Engineer: The target is large ribosomal subunit protein uL10.

Target sequence: MFKKEKIEFVNQLKQDLEDAVCLYLFEFSGVTVNEDNALRMKIKETGATYRVIKNRLLKKATEGTRFEEATKNLVRNTVVAYTKEDPVSLAKVLSEFAKEKETFFFKGGVLEETVLTPEMFEEVATLPSKEELVAKLMYLLNYPLQGLVTALQGIYRNLPVVLNQIAKQKEEN

Starting minibinder: DDDDDDDEAELERLLEFAEAQLRAARQSSDGDDALRAEIASLIRDIRKWLNFLERLRRRRRREEEDEDDE

Predicted starting complex, target first:
């Protein structure tokens, strides 16, 4: 690769990573073409980007950034996954694949401004998404709870308008 | 701009709401075990998020302290 092409690649990667809320780094070996294609599709569905990047170029692109410590000592083949949207959904996809393929494992990562350990990454992968929390809340609102109306009336200004409308409806019935 | 702060404040409000619902469900003589389990699951999920956010905050604080000591 020519020096100019490396510089352009590094600059483009720096620009991509500037907006990223997370960066996850995985060992990539023993993965079939079919498995890789399936993984890429799932990652794309989360709105994330998935790239195979040489460790030297990745280290260069992350120098002086919050990502530097995570990329400093990488060895062997590394895949990079990052997003500016939902770090939890991305972590869930990667964690699920890593459970099925032991040669695909976490090597490092950053969430927001914090370098992740493998334990912290797995914790992120077990966090509920916003959609999951909203779904559980909606399930709760559909139950006939005797205390629901009283609780909403007592802390009324701290709750969404939708909850207030439901409480009002149940009192009339 | 302030999405992370908004999310944490919303999680705290949701936790207070969910805890109130669990207390109410436990006081019902005809309580629904499935309902109590769902509320407890929601509380657990919210606490996971809040605990994780606190771990991130503590880790960032240590990094800043190390830099300031030099």
């Amino acid at each position: 690769m020519f020096k100019k092409e490396k510089i352009e690649f590094v600059n483009q990667l720096k620009q991509d990573l500037e907006d990223a809320v997370c960066l996850y780094l995985f060992e990539f070996s023993g993965v079939t073409v079919n498995e890789d294609n399936a993984l890429r599709m799932k990652i794309k569905e989360t709105g994330a980007t998935y790239r195979v990047i040489k460790n030297r170029l990745l280290k260069k692109a992350t120098e002086g950034t919050r990502f530097e410590e995570a990329t400093k000592n990488l060895v062997r083949n590394t895949v990079v996954a990052y997003t500016k949207e939902d770090p939890v959904s991305l972590a869930k996809v990667l964690s699920e694949f890593a459970k099925e393929k032991e040669t695909f494992f976490f090597k490092g990562g950053v969430l927001e401004e914090t370098v992740l350990t493998p334990e912290m990454f797995e914790e992120v992968a077990t966090l509920p998404s916003k959609e999951e929390l909203v779904a559980k809340l909606m399930y709760l609102l559909n139950y006939p709870l005797q205390g629901l109306v009283t609780a909403l009336q007592g802390i009324y200004r701290n709750l969404p308008v939708v909850l207030n409308q439901i409480a009002k409806q149940k009192e009339e019935n | 701009d302030d999405d992370d702060d908004d999310d944490e404040a919303e999680l705290e409000r949701l936790l207070e709401f969910a805890e109130a619902q669990l207390r109410a469900a436990r006081q019902s003589s005809d309580g629904d075990d499935a309902l109590r389990a769902e509320i407890a699951s929601l509380i657990r999920d919210i606490r996971k998020w809040l605990n994780f956010l606190e771990r991130l905050r503590r880790r960032r604080r240590r990094e800043e302290e190390d830099e300031d000591d030099e």

Analyst: All structures and binding changes here are computational predictions, not observations.

Engineer: What do the binder swaps Asp32Ile and Ser41Glu do?

Analyst: They are predicted to impair binding. Loop residue Asp32 only grazes target Tyr143, while Ser41 in helix 2 hydrogen-bonds to target Lys136. Glutamate may be too long for that spot, but the mutant cannot be placed reliably, and neither swap is tested alone. The starting design remains the incumbent.

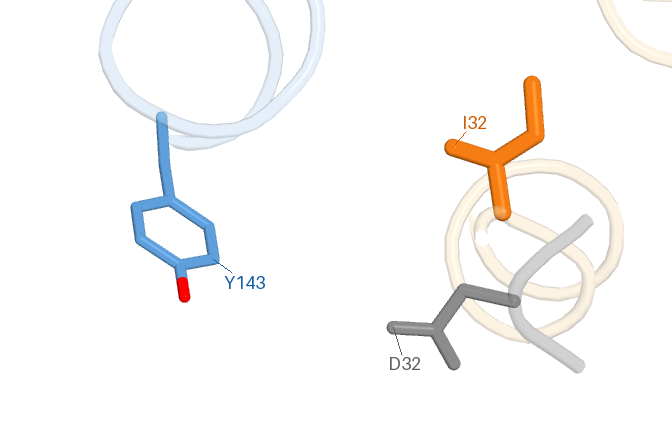
Asp32Ile near target Tyr143, with the old side chain gray, the new one orange and target residues blue. In every panel, a dashed line is a polar contact in that particular model; only those that persist from model to model count as bonds in the text.

Engineer: And Asp7Arg with Asp30Glu?

Analyst: Predicted binding is essentially unchanged, so the incumbent stays. In helix 1, Arg7 forms a salt bridge to target Glu112 where aspartate has no steady partner, and the pose shifts. Loop position 30 makes no lasting contact either way. The new charge pair brings no evident net gain.

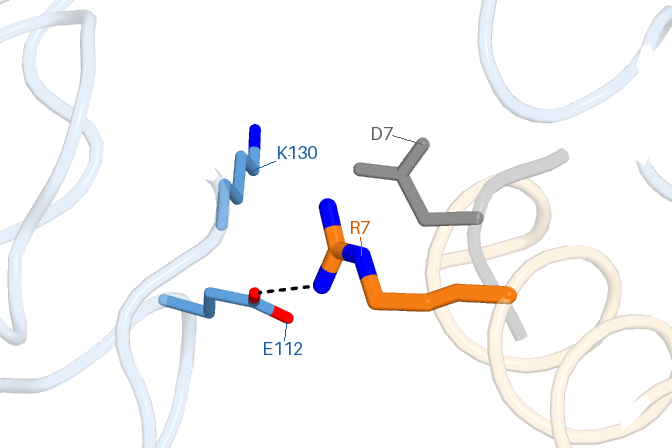
Asp7Arg with target Glu112 and Lys130.

Engineer: What about Ile46Pro and Arg55Leu?

Analyst: Computed binding goes down, and both are dropped. Ile46 brushes target Leu133, and Arg55 forms a salt bridge with target Glu123. The mutant has no dependable pose. Proline probably disrupts helix 2, and leucine cannot pair with a charge, so either could be responsible.

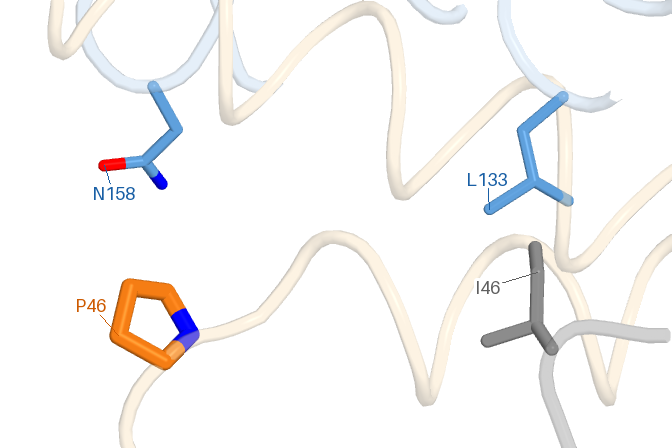
Ile46Pro laid onto the earlier pose, with target Leu133 and Asn158.

Engineer: How do Ala20Gln and Phe52Leu fare?

Analyst: Predicted binding is reduced, so the incumbent holds. Ala20 in helix 1 has no steady partner, but Phe52 in helix 2 nestles against target Leu111, Glu123, Val124 and Leu127. Leucine may underfill that largely hydrophobic patch, though the second swap and an uncertain pose leave this open.

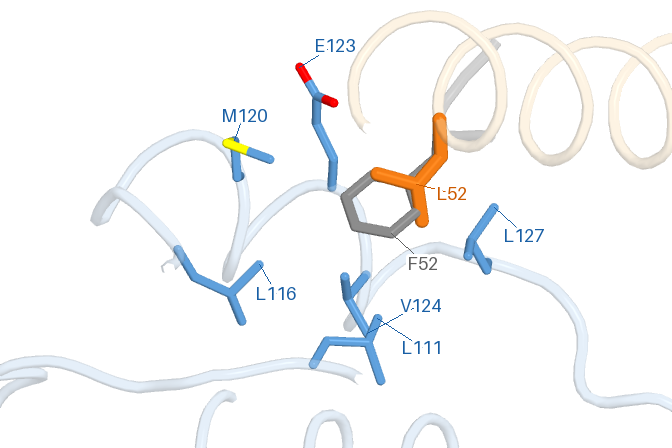
Phe52Leu among target Leu111, Glu123, Val124 and Leu127.

Engineer: What comes of Gln21Leu with Leu35Tyr?

Analyst: The modelled interface improves, making this mutant the incumbent. In helix 1, Gln21 skims target Leu145, whereas Leu21 rests against target Leu148. In helix 2, Tyr35 retains leucine's contacts with target Tyr143 and Leu145, adds Leu140 and Leu148, and hydrogen-bonds to the Leu140 backbone. Fuller coverage of this greasy surface plausibly helps, though the swaps share the credit. The pose also shifts: binder Leu42 meets target Leu133, while binder Glu38 leaves target Tyr139.

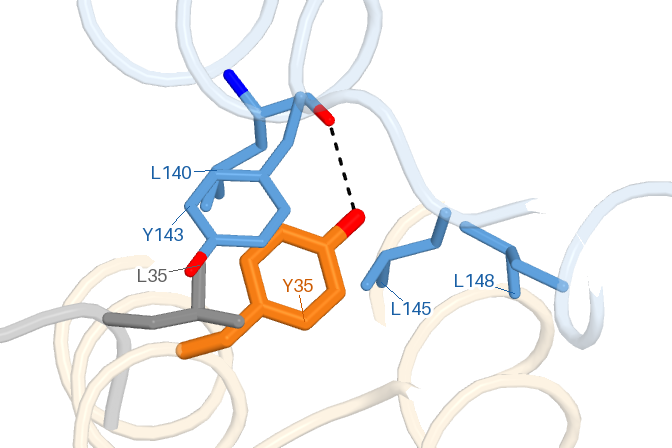
Leu35Tyr with target Leu140, Tyr143, Leu145 and Leu148.

Engineer: And Ala24His plus Asp45Tyr?

Analyst: They are predicted to diminish binding sharply and are discarded. Ala24 in helix 1 sits against target Leu152. Asp45 in helix 2 touches target Pro128 and forms a salt bridge with target Lys136. No trustworthy pose emerges, but the rings could crowd either site, and tyrosine lacks the charge that complements lysine.

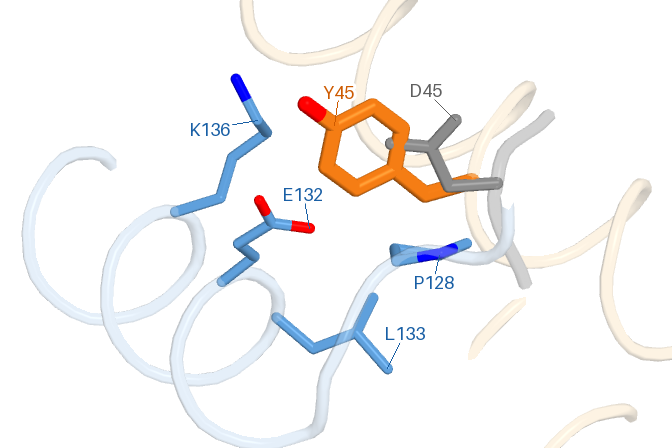
Asp45Tyr with target Pro128, Glu132, Leu133 and Lys136.

Engineer: What happens with Trp49Phe and Phe52Ala?

Analyst: Computed binding goes down steeply, so neither is kept. Trp49 in helix 2 contacts target Val88, Leu127 and Pro128 and hydrogen-bonds to the Pro128 backbone. Both swaps shrink neighboring aromatic side chains, and alanine probably leaves the Phe52 patch empty. Without a reliable pose, that remains an inference.

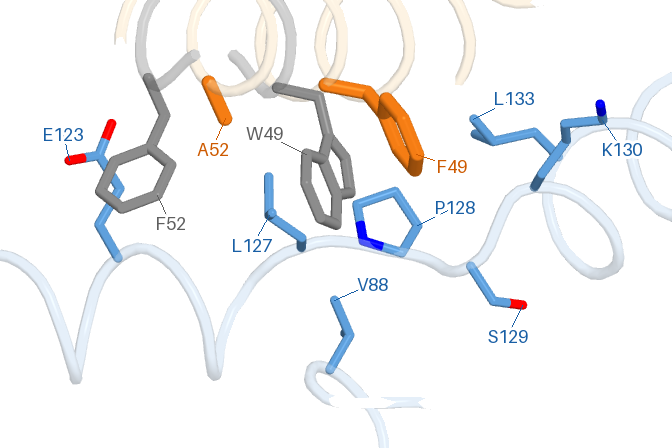
Trp49Phe and Phe52Ala with target Val88, Glu123, Leu127 and Pro128.

Engineer: How about Ala25Val and Leu53Ile?

Analyst: Predicted binding is about the same, and the incumbent stays. Ala25 in helix 1 grazes target Leu148, while valine finds no steady partner. Position 53 in helix 2 has none either way. Elsewhere, binder Glu38 regains target Tyr139 and binder Leu42 loses target Leu133, among changes with little net effect.

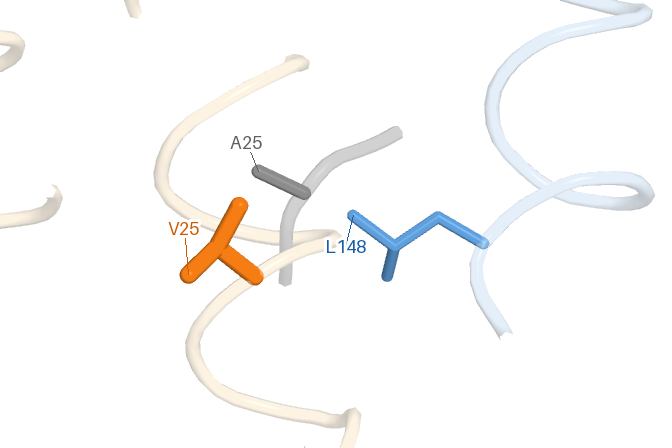
Ala25Val near target Leu148.

Engineer: And Ile39Met with Arg59Val?

Analyst: The modelled interface deteriorates, so both helix 2 swaps are dropped. Met39 contacts target Leu140 just as isoleucine does, and position 59 trades target Met120 for Thr114. Binder Asp7 also loses a salt bridge to target Lys130, and binder Lys48 leaves target Leu127. Flexible methionine or short valine may fit less well, but the contacts do not settle which.

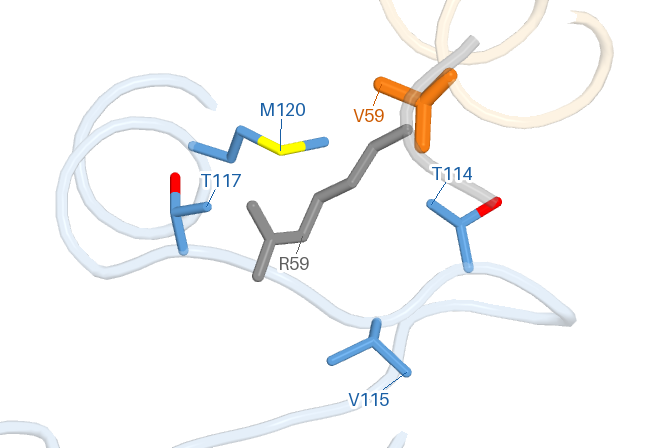
Arg59Val with target Thr114, Val115, Thr117 and Met120.

Engineer: What do Asp45Glu and Trp49Tyr do?

Analyst: They are predicted to boost binding greatly, and this mutant becomes the incumbent. Glu45 keeps the salt bridge to target Lys136, and Tyr49 still lies against target Val88 and Leu127. Both lose target Pro128, so tryptophan's hydrogen bond appears dispensable. In helix 1, Asp7 gains packing against target Lys130, Glu10 forms a salt bridge with that lysine, and Leu14 meets target Val134. A longer acid and smaller ring may let both helices settle better, though their contributions cannot be separated.

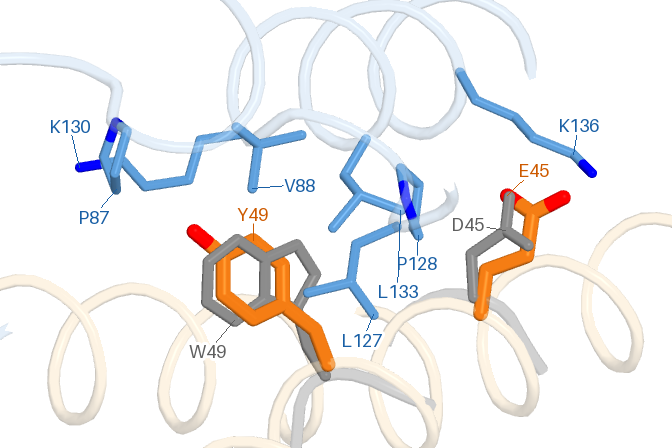
Trp49Tyr and Asp45Glu with target Val88, Leu127, Pro128 and Lys136.

Engineer: What about Asp32Tyr and Phe52Asn?

Analyst: Predicted binding is greatly reduced, and the incumbent stands. Asp32 only brushes target Tyr143, whereas Phe52 covers a hydrophobic patch that small, polar asparagine should suit poorly. The mutant's placement is uncertain. Leucine, alanine and asparagine at 52 all accompany losses, which suggests the ring matters, although each comes with another swap.

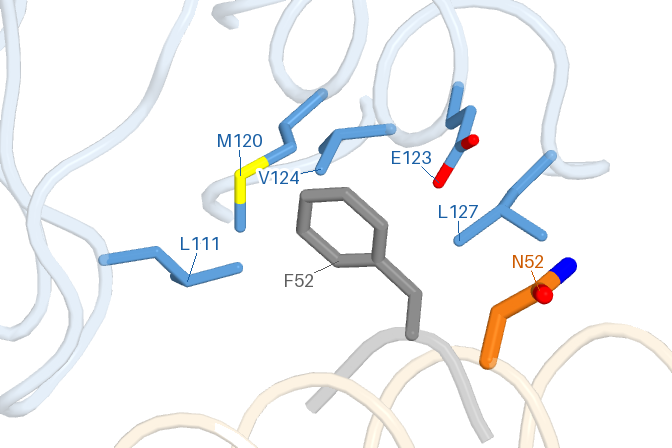
Phe52Asn among target Leu111, Met120, Glu123, Val124 and Leu127.

Engineer: And Arg59Ile with Glu63Lys?

Analyst: Computed binding holds roughly level, so neither is adopted. Ile59 touches target Thr114 and Met120 as arginine does, suggesting that the charge is unnecessary. Position 63, farther along helix 2, has no steady partner before or after. Binder Phe52 loses target Leu111 without evident cost.

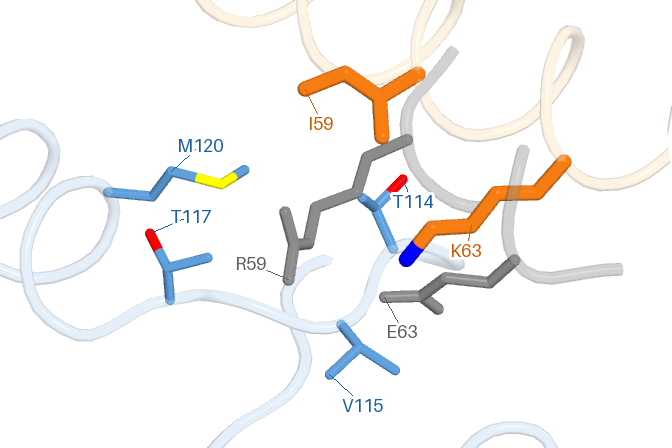
Arg59Ile and Glu63Lys with target Thr114, Val115, Thr117 and Met120.

Engineer: How do Asp4Glu and Lys48Glu fare?

Analyst: Predicted binding is practically unchanged, and so the incumbent stays. Neither acid at position 4 in helix 1 engages the target steadily. In helix 2, Glu48 leans on target Leu127 as lysine does, probably through the carbon stretch both share, which would explain the tolerated charge reversal.

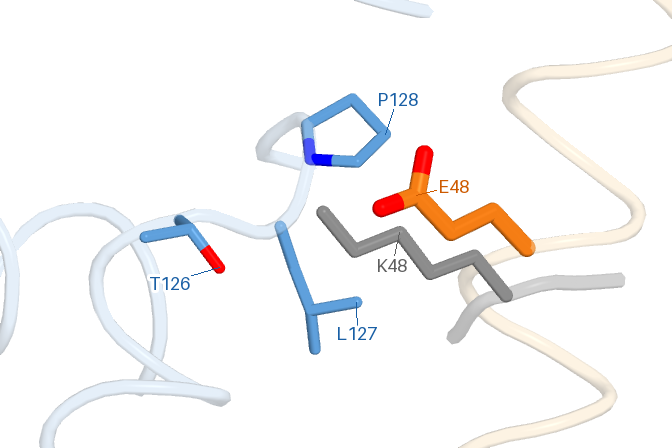
Lys48Glu with target Thr126, Leu127 and Pro128.

Engineer: What comes of Asp30Glu and Glu38Arg?

Analyst: The modelled interface is about as good as before, and neither is retained. Asp30 touches target Gly147 and hydrogen-bonds to the target Leu148 backbone, while Glu30 loses both. In helix 2, Glu38 skims target Lys136 and Leu140, whereas Arg38 settles against Leu140. The changes may cancel, or both may matter little.

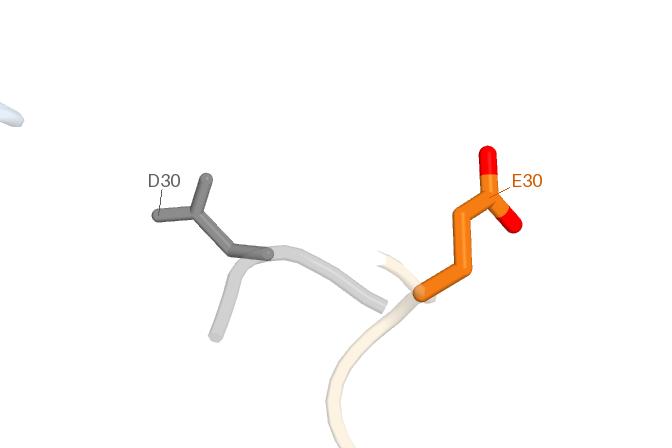
Asp30Glu, with the old binder laid onto the new pose and no target residue close enough to draw.

Engineer: And Asp30Glu with Arg59His?

Analyst: Computed binding stays much the same, leaving the incumbent in place. Here Glu30 replaces aspartate's contacts with a hydrogen bond to the target Gly147 backbone. His59 only grazes target Thr114 and Met120, so arginine's closer packing seems inessential.

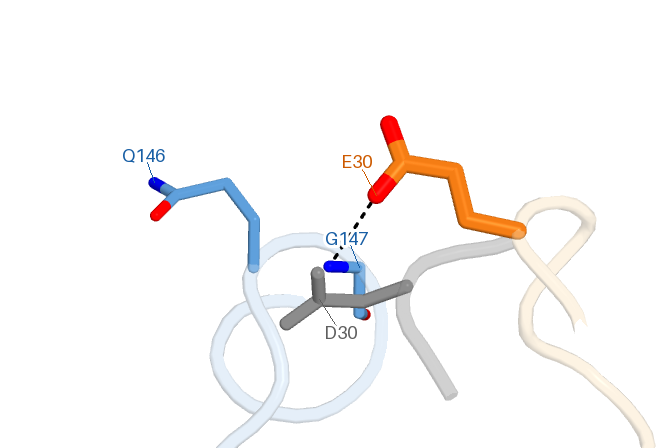
Asp30Glu near target Gln146 and Gly147, with the old binder laid onto the new pose.

Engineer: What about Glu38Arg together with Lys48Glu?

Analyst: Predicted binding is effectively unchanged, so neither carries forward. Arg38 again moves against target Leu140, and Glu48 preserves the contact with target Leu127. Both partners are uncharged, which may be why the sign of the charge matters little.

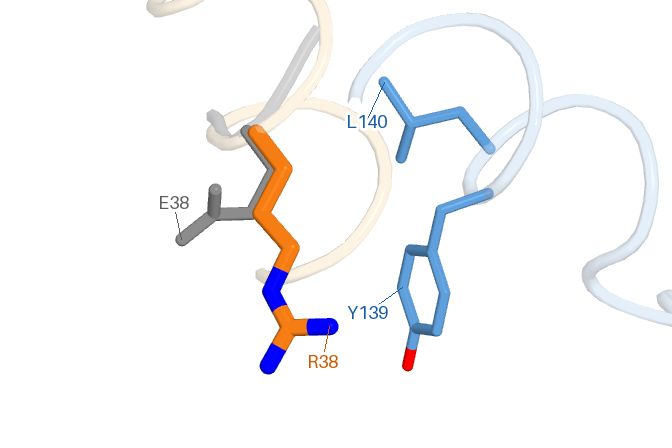
Glu38Arg near target Tyr139 and Leu140, with the old binder laid onto the new pose.

Engineer: And Glu38Met with Arg59Ile?

Analyst: Computed binding is about level, and the incumbent remains. Met38 turns glutamate's glancing contacts into packing against target Leu140 and Tyr143. Ile59 keeps target Thr114 and Met120, while binder Phe52 again loses target Leu111. The extra hydrophobic contact yields no clear advantage.

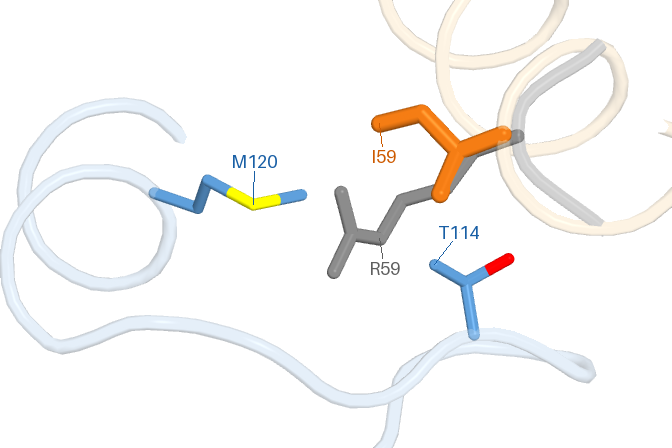
Arg59Ile near target Thr114 and Met120, with the old binder laid onto the new pose.

Engineer: Which design is best overall?

Analyst: The one carrying Gln21Leu, Leu35Tyr, Asp45Glu and Trp49Tyr, whose predicted binding is greatly improved over the start, with a confidently modelled interface.

Its sequence: DDDDDDDEAELERLLEFAEALLRAARQSSDGDDAYRAEIASLIREIRKYLNFLERLRRRRRREEEDEDDE

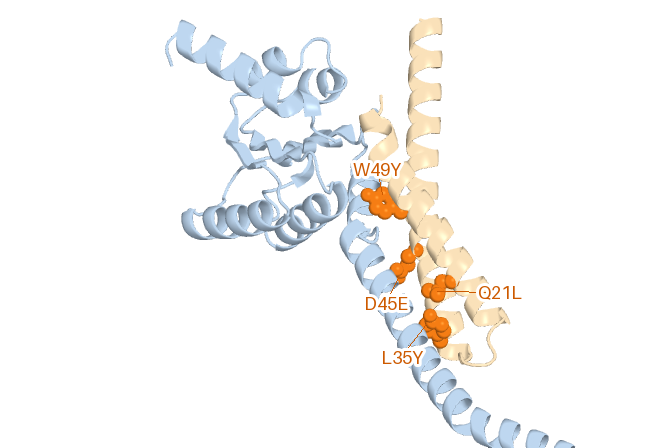
The final complex, with the target pale blue, the binder pale orange and side chains that differ from the start as orange spheres.

Engineer: What does this target want from a binder?

Analyst: The predictions favor a hydrophobic face on helix 2, flanked by polar partners. Aromatic rings suit three sites: Tyr35 against target Leu140 and Tyr143, Tyr49 against target Val88 and Leu127, and Phe52 against target Leu111, Val124 and Leu127. Aliphatic Ile39, Leu42 and Ile46 together cover target Leu133, Leu137 and Leu140. From helix 1, Leu14, Phe17 and Leu21 meet target Val134, Leu137 and Leu141.

They also favor Glu45 and Ser41 beside target Lys136, acids at 7 and 10 beside target Lys130, and Arg55 opposite target Glu123, though several of these roles rest on contacts alone. Binder positions 30, 38 and 48 tolerate the swaps tried, and 59 accepts isoleucine or histidine.

Judging from paired swaps, the predictions chiefly discourage shrinking Phe52, putting proline in helix 2, and placing bulky rings at 24 and 45.